Researcher: The surface this binder covers is mostly a helical face of its target, a Roadblock/LAMTOR2 domain-containing protein from Gammaproteobacteria, along with a neighboring loop.

The target sequence is: MPANTELRDYADSAFGQHMENYAAIDLICLATSDGFPIVSRSLDRIHFELDTLAAASSTLHSVSNAVSKQILLKPFRVAFIESEKGNVAFVSLQLQQGEFVLTMSADESMNIGQLRVMISRLAEQISNNFH

The starting design, an 82-residue minibinder, is: SRLDDFFSFLDASLEYISSIREELKREGGDDEFKERILNIYEEVAEHGLRVARRFEERGKPISPEIISLYISIFSSLSFLLQ

The two are predicted to dock like this:
């Protein structure tokens, strides 16, 4: 039985609650740090392939972590992509099941500060249940 | 297959990294900036191999967008090593 079933079910429920509460959020994804997708939720208008998103998220996390480690000598925590039609954030999660990448995308009605709060709250919620 | 091409690309990238490390040793071996860029490049290339293995294990095709992402990252890192 995969060790991630409880994590997947919990995260799926948490993703649904966040998206119900905040219409600006259009995509949330949890993946392992090496690109294995655990679960995602998105609005119907967001077209993506889950395996591709997980691979991209893990790759961007790997680059961000390497730069932070090699150049800044500091642990990576969060990164943002600011774009004209919305923003994306990703964070690492250290859980008992291993290291994961949480990605959250929102439209332009949610600014970077709000997105930072939202992804941090979600990350903490998951961590508190699976640390 | 595209996945086989991706494996080949990553292996070639690691070989390129190794050749640049050898060049730096011949030139005195004291370019800390380039050493750190090479470390990043190697970490990401090895991560790419793990990603490729995940697609292989699952029997899934890798999208060209992922390969393009790695090409873009590696092009930037290579430029910094010039």

How do the two fit together?

Modeller: Every structure and binding effect discussed here is inferred by computation, and none is measured. The target helix offers small and nonpolar side chains, including A55, A56, T59, V63, A66 and V67. Its D51 lies at one end, near the loop carrying D34 and F36, and its K69 and Q70 lie at the other. The binder covers this strip with helices 2 and 3 and the loop between them. Each mutant is compared with the baseline, the best design so far.

Researcher: What does Y70T do in binder helix 3?

Modeller: It is computed to be unfavorable, so tyrosine stays. Y70 rests against target T59 and hydrogen-bonds to it. Threonine keeps a hydroxyl but may be too short to replace the ring, although the mutant cannot be placed reliably enough to check.

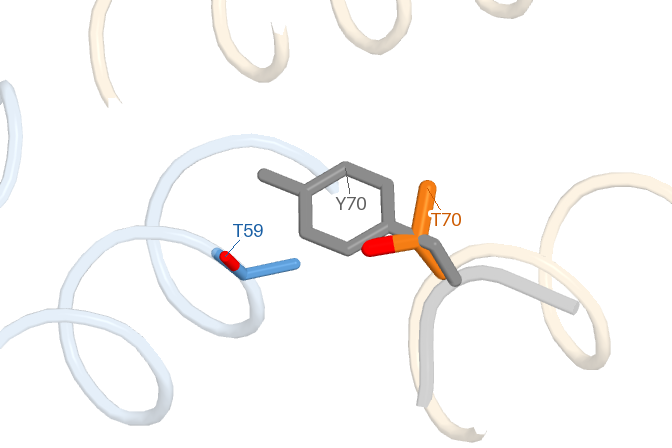
Y70T is shown near target T59, with the old side chain gray, the new one orange and target residues blue. In every panel, a dashed line is a polar contact in that particular model; only those that persist from model to model count as bonds in the text.

Researcher: And I40H, in helix 2?

Modeller: That mutant is a far poorer predicted binder and is dropped. I40 nestles among target A66, V67, Q70 and I71. The histidine mutant has no dependable modelled position, but a polar ring plausibly suits this largely nonpolar patch badly.

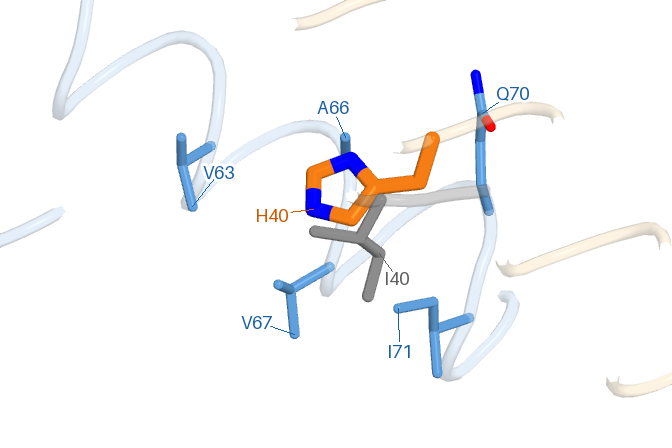
I40H is shown with target V63, A66, V67, Q70 and I71.

Researcher: What about I40M at the same position?

Modeller: The predicted effect is negative, and I40 remains. Methionine touches the same target residues, and binder R36 even gains contact with target L73, so the contacts alone do not explain the loss. Perhaps branched isoleucine fits more snugly than flexible methionine.

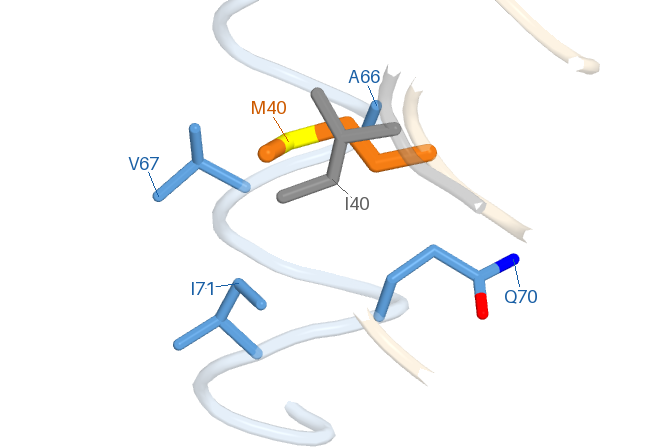
I40M appears beside target A66, V67, Q70 and I71.

Researcher: How do R54E in helix 2 and L69F in helix 3 fare together?

Modeller: The pair is computed to be strongly unfavorable, and neither is kept. In the baseline, R54 lies against target D34 and F36, forming a salt bridge with D34, while L69 meets target A56 and T59. Glutamate might repel D34, and phenylalanine might crowd the target helix. The mutant's placement is uncertain, however, and the two effects cannot be separated.

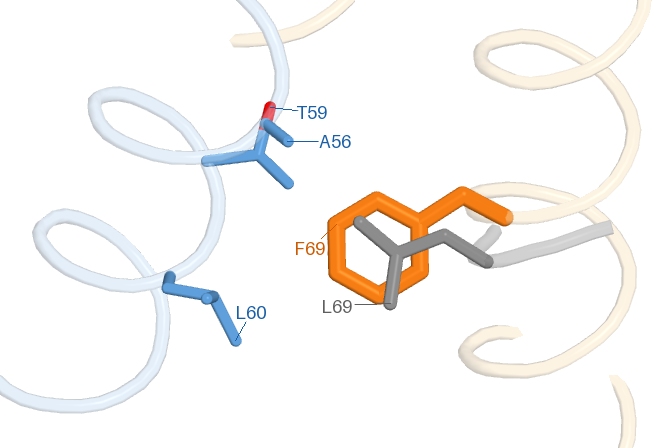
L69F is shown with target A56, T59 and L60.

Researcher: What happens with S63P, in the loop before helix 3?

Modeller: It gives a better predicted binder and becomes the baseline. Serine's hydrogen bond to target T52 gives way to proline packing against that residue. Elsewhere, binder H47 gains a hydrogen bond to the backbone of target S33, and binder V51 reaches target D34. Proline restricts the backbone, so it may steady the turn into helix 3.

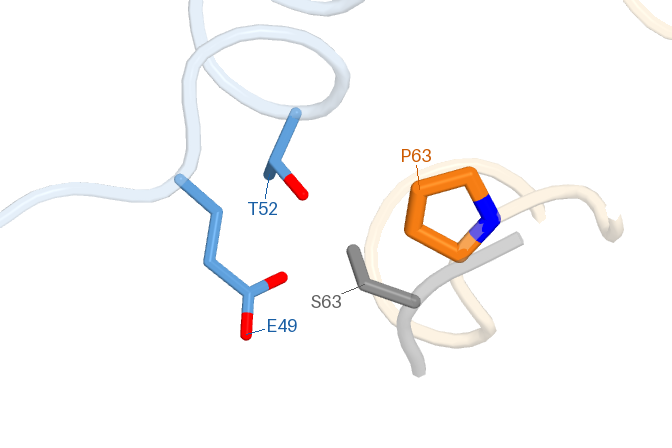
S63P appears alongside target E49 and T52.

Researcher: How does N39G, in helix 2, compare?

Modeller: Its predicted effect is negative, so N39 is retained. Asparagine both packs against target Q70 and hydrogen-bonds to it, whereas glycine hardly reaches it. That loss may be the cause, and glycine also tends to destabilize helices.

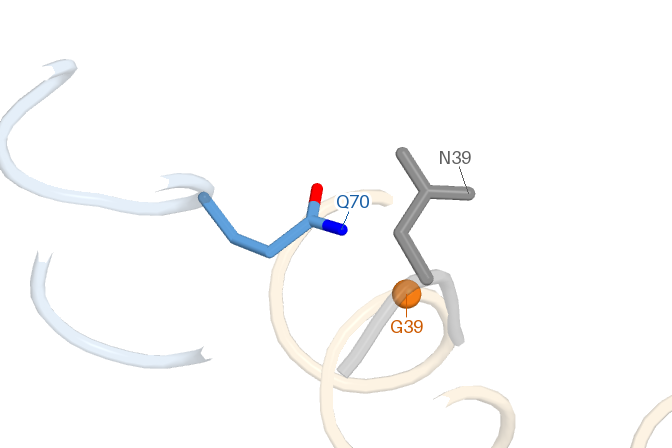
N39G is shown next to target Q70.

Researcher: And P64K, at the start of helix 3?

Modeller: It is computed to be neutral, and the baseline keeps P64. Neither proline nor lysine makes lasting contact with the target, which fits the lack of effect.

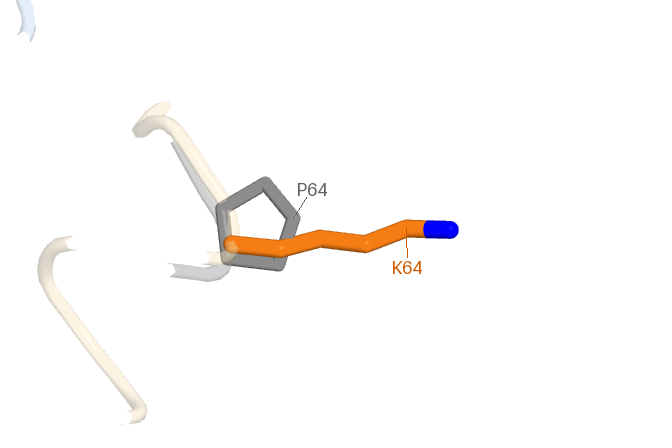
P64K is shown with no target residue close enough to draw.

Researcher: What does K60Y do in the binder's connecting loop?

Modeller: The predicted effect is strongly negative, and lysine stays. K60 forms a salt bridge with target D51. Tyrosine still lies against that aspartate but offers no positive charge, which suggests that charge pairing matters more here than simply covering the surface.

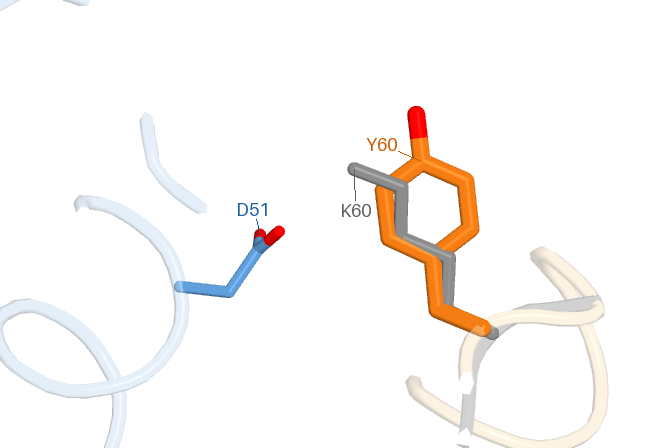
K60Y appears beside target D51.

Researcher: What about the charge reversal E43K, in helix 2?

Modeller: Predicted binding is about the same, so E43 is left in place. Glutamate touches target A66, forms a salt bridge with K69 and hydrogen-bonds to Q70, while lysine only grazes target S62. The contacts do not explain why losing so much costs so little. Possibly these polar groups are nearly as well served by water.

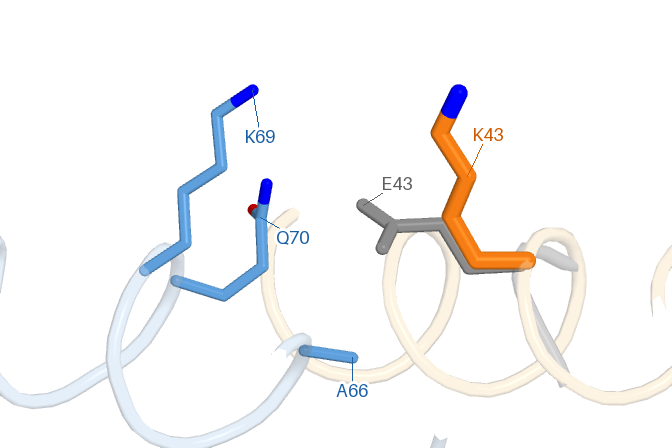
E43K is shown with target A66, K69 and Q70.

Researcher: How does I73A fare in helix 3?

Modeller: This mutant is a much poorer predicted binder and is set aside. I73 presses against target V63, whereas alanine has no consistent target contact. Shortening the side chain probably leaves a gap in the nonpolar middle of the interface.

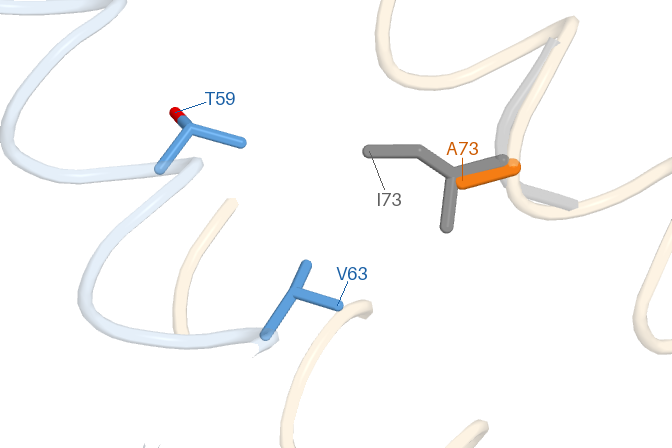
I73A appears with target T59 and V63.

Researcher: What is the effect of R54Q?

Modeller: It is computed to be favorable and joins S63P in the baseline. Glutamine gives up the salt bridge to target D34 but still lies against D34 and F36, and it adds a hydrogen bond to the backbone of target G35. Binder V51 loses its contact with D34. The target loop may be better matched by a shorter, neutral amide that engages its backbone than by an opposite charge.

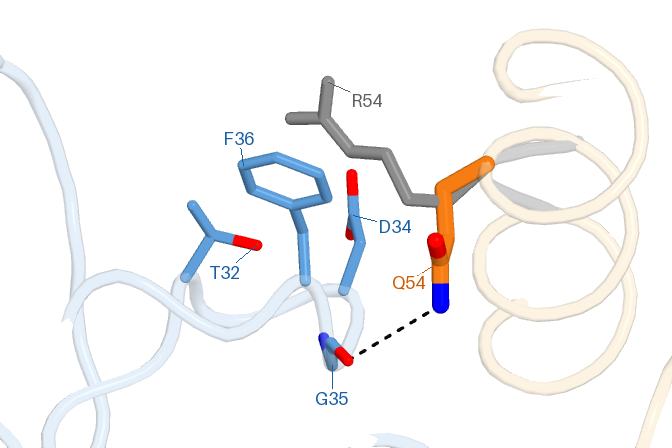
R54Q is shown with target T32, D34, G35 and F36.

Researcher: And Y70H?

Modeller: The predicted effect is neutral, and Y70 stays. Histidine still rests on target T59 without tyrosine's hydrogen bond. Binder H47 also loses its bond to the backbone of target S58, and binder Q54 its packing against target D34. Given the threonine result, a ring covering T59 seems to matter more than a hydroxyl.

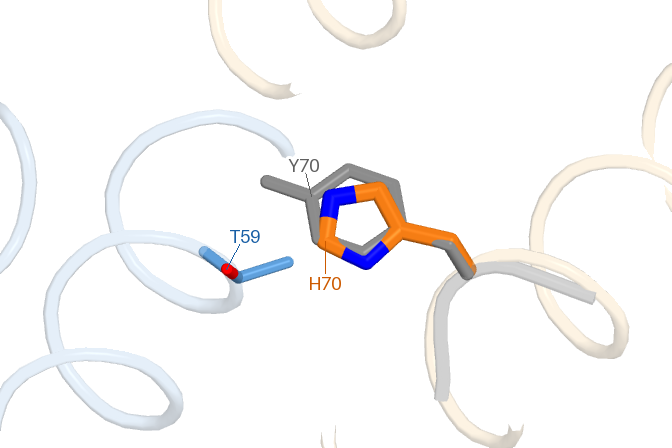
Y70H appears next to target T59.

Researcher: What does R36A do in helix 2?

Modeller: It leaves predicted binding essentially unchanged and is not adopted. Arginine hydrogen-bonds to the backbone of target Q70, while alanine just brushes Q70 and I71. That bond at the edge of the interface appears dispensable.

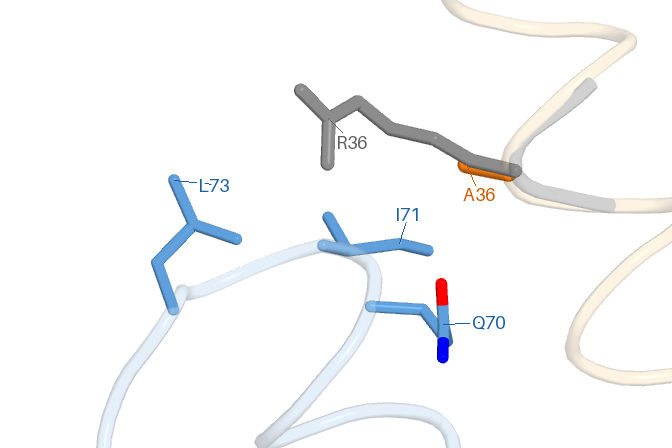
R36A is shown with target Q70, I71 and L73.

Researcher: How about E56R, farther along that helix?

Modeller: This substitution is computed to make little difference, so E56 remains. Neither side chain engages the target steadily, which probably explains why either charge is tolerated.

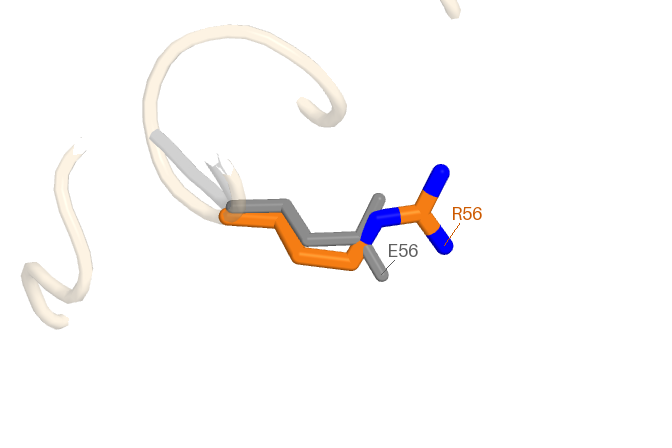
E56R is shown without target residues, none being near enough to draw.

Researcher: What happens with I73F?

Modeller: The mutant is a poorer predicted binder, and isoleucine is retained. Phenylalanine keeps the contact with target V63, but binder L69 loses target A56, while binder P63 picks up target D51. The larger ring may shift how helix 3 sits. Together with the alanine result, this suggests a space suited to a medium-sized nonpolar side chain.

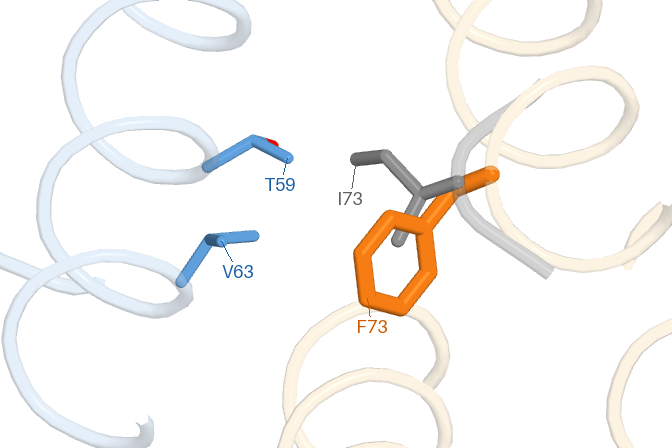
I73F appears beside target T59 and V63.

Researcher: How do V44T in helix 2 and P61E in the loop do together?

Modeller: Their predicted effect is positive, and both enter the baseline. Threonine, similar in shape to valine, keeps the contact with target V63. Binder position 61 has no stable target contact before or after, and binder E43 stops touching target A66. These contacts do not account for the gain, and neither substitution can be credited alone.

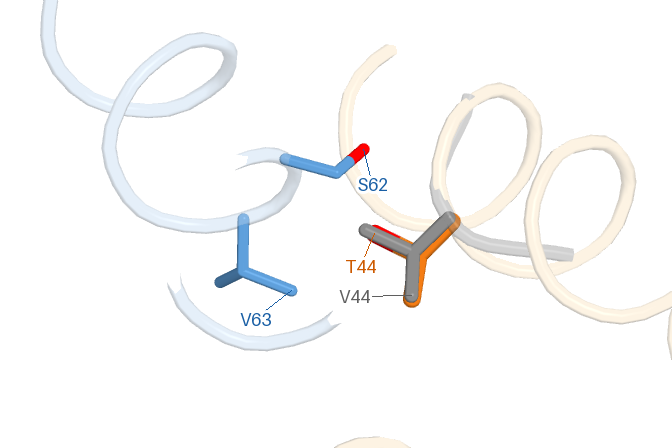
V44T is shown with target S62 and V63.

Researcher: And I71S, in binder helix 3?

Modeller: It is an equivalent predicted binder, so the baseline stands. Neither isoleucine nor serine holds a contact with the target, so the change in size and polarity seems to matter little to the interface.

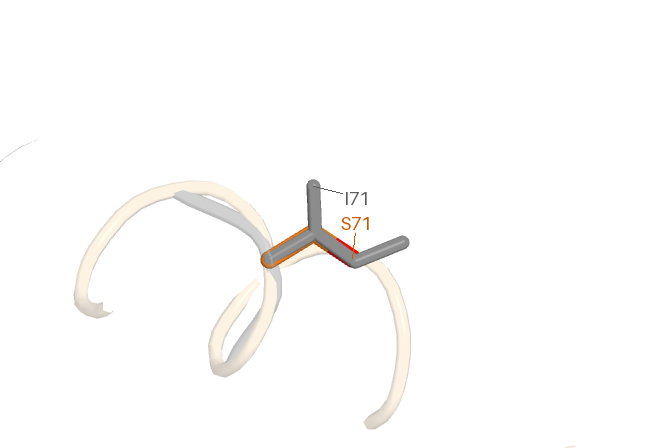
I71S is shown with no target residue within drawing range.

Researcher: What about Q54R with F55L, both in helix 2?

Modeller: Together they are computed to be highly unfavorable, and both are discarded. In the baseline, Q54 hydrogen-bonds to the backbone of target D34 and G35 and lies against D34 and F36, while F55 covers target D51 and A55. No trustworthy arrangement emerges for the mutant. Restoring arginine undoes an earlier predicted gain, and leucine may fill the ring's space poorly, but their shares of the loss are unknown.

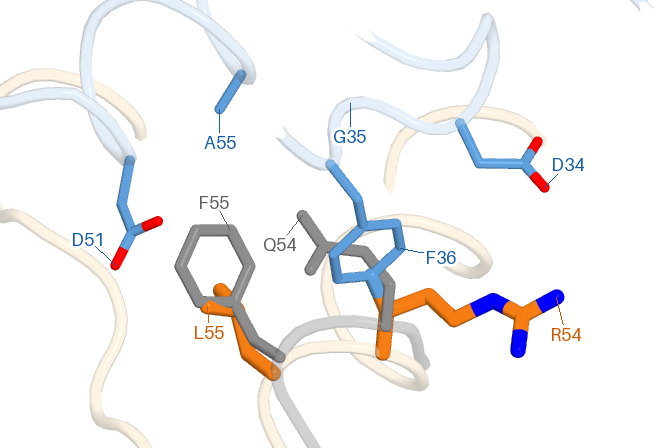
Q54R and F55L are shown with target D34, G35, F36, D51 and A55.

Researcher: Which design comes out best overall?

Modeller: The one carrying V44T, R54Q, P61E and S63P. It is a far better predicted binder than the starting design, and its interface is modelled with confidence.

Its sequence is: SRLDDFFSFLDASLEYISSIREELKREGGDDEFKERILNIYEETAEHGLRVARQFEERGKEIPPEIISLYISIFSSLSFLLQ

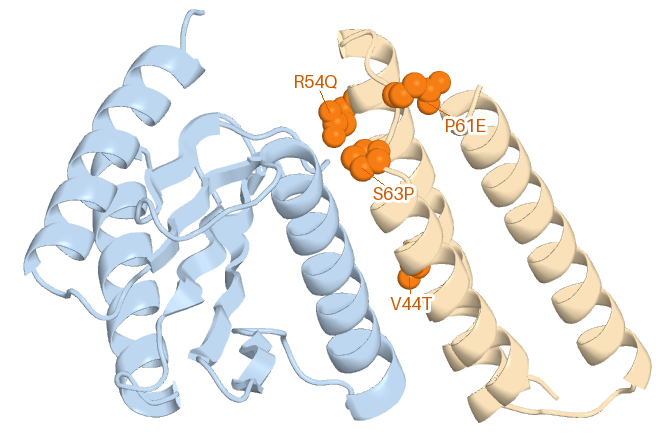
The whole final complex is shown with the target pale blue, the binder pale orange and the side chains that differ from the start as orange spheres.

Researcher: What does this target want from a binder?

Modeller: Along the target helix, the predictions favor well-fitted nonpolar side chains: binder I40 against target A66, V67 and I71, and binder I73 against target V63. They also favor a ring at binder position 70 over target T59, and the amide of binder N39 beside target Q70. Binder T44, H47, F55, I66 and L69 fill out this face, though none is varied alone.

Near the target loop, the predictions favor a positive charge at binder position 60 to pair with target D51, as binder R58 also does. They prefer glutamine at binder position 54 for the backbone of target D34 and G35, and proline at binder position 63 against target T52. Binder positions 36, 43, 56, 64 and 71 tolerate the substitutions tried.

For predicted binding, the binder changes to avoid are histidine or methionine at 40, a much smaller or bulkier side chain at 73, glycine at 39, threonine at 70 and tyrosine in place of the charge at 60, along with the pairs R54E with L69F and Q54R with F55L.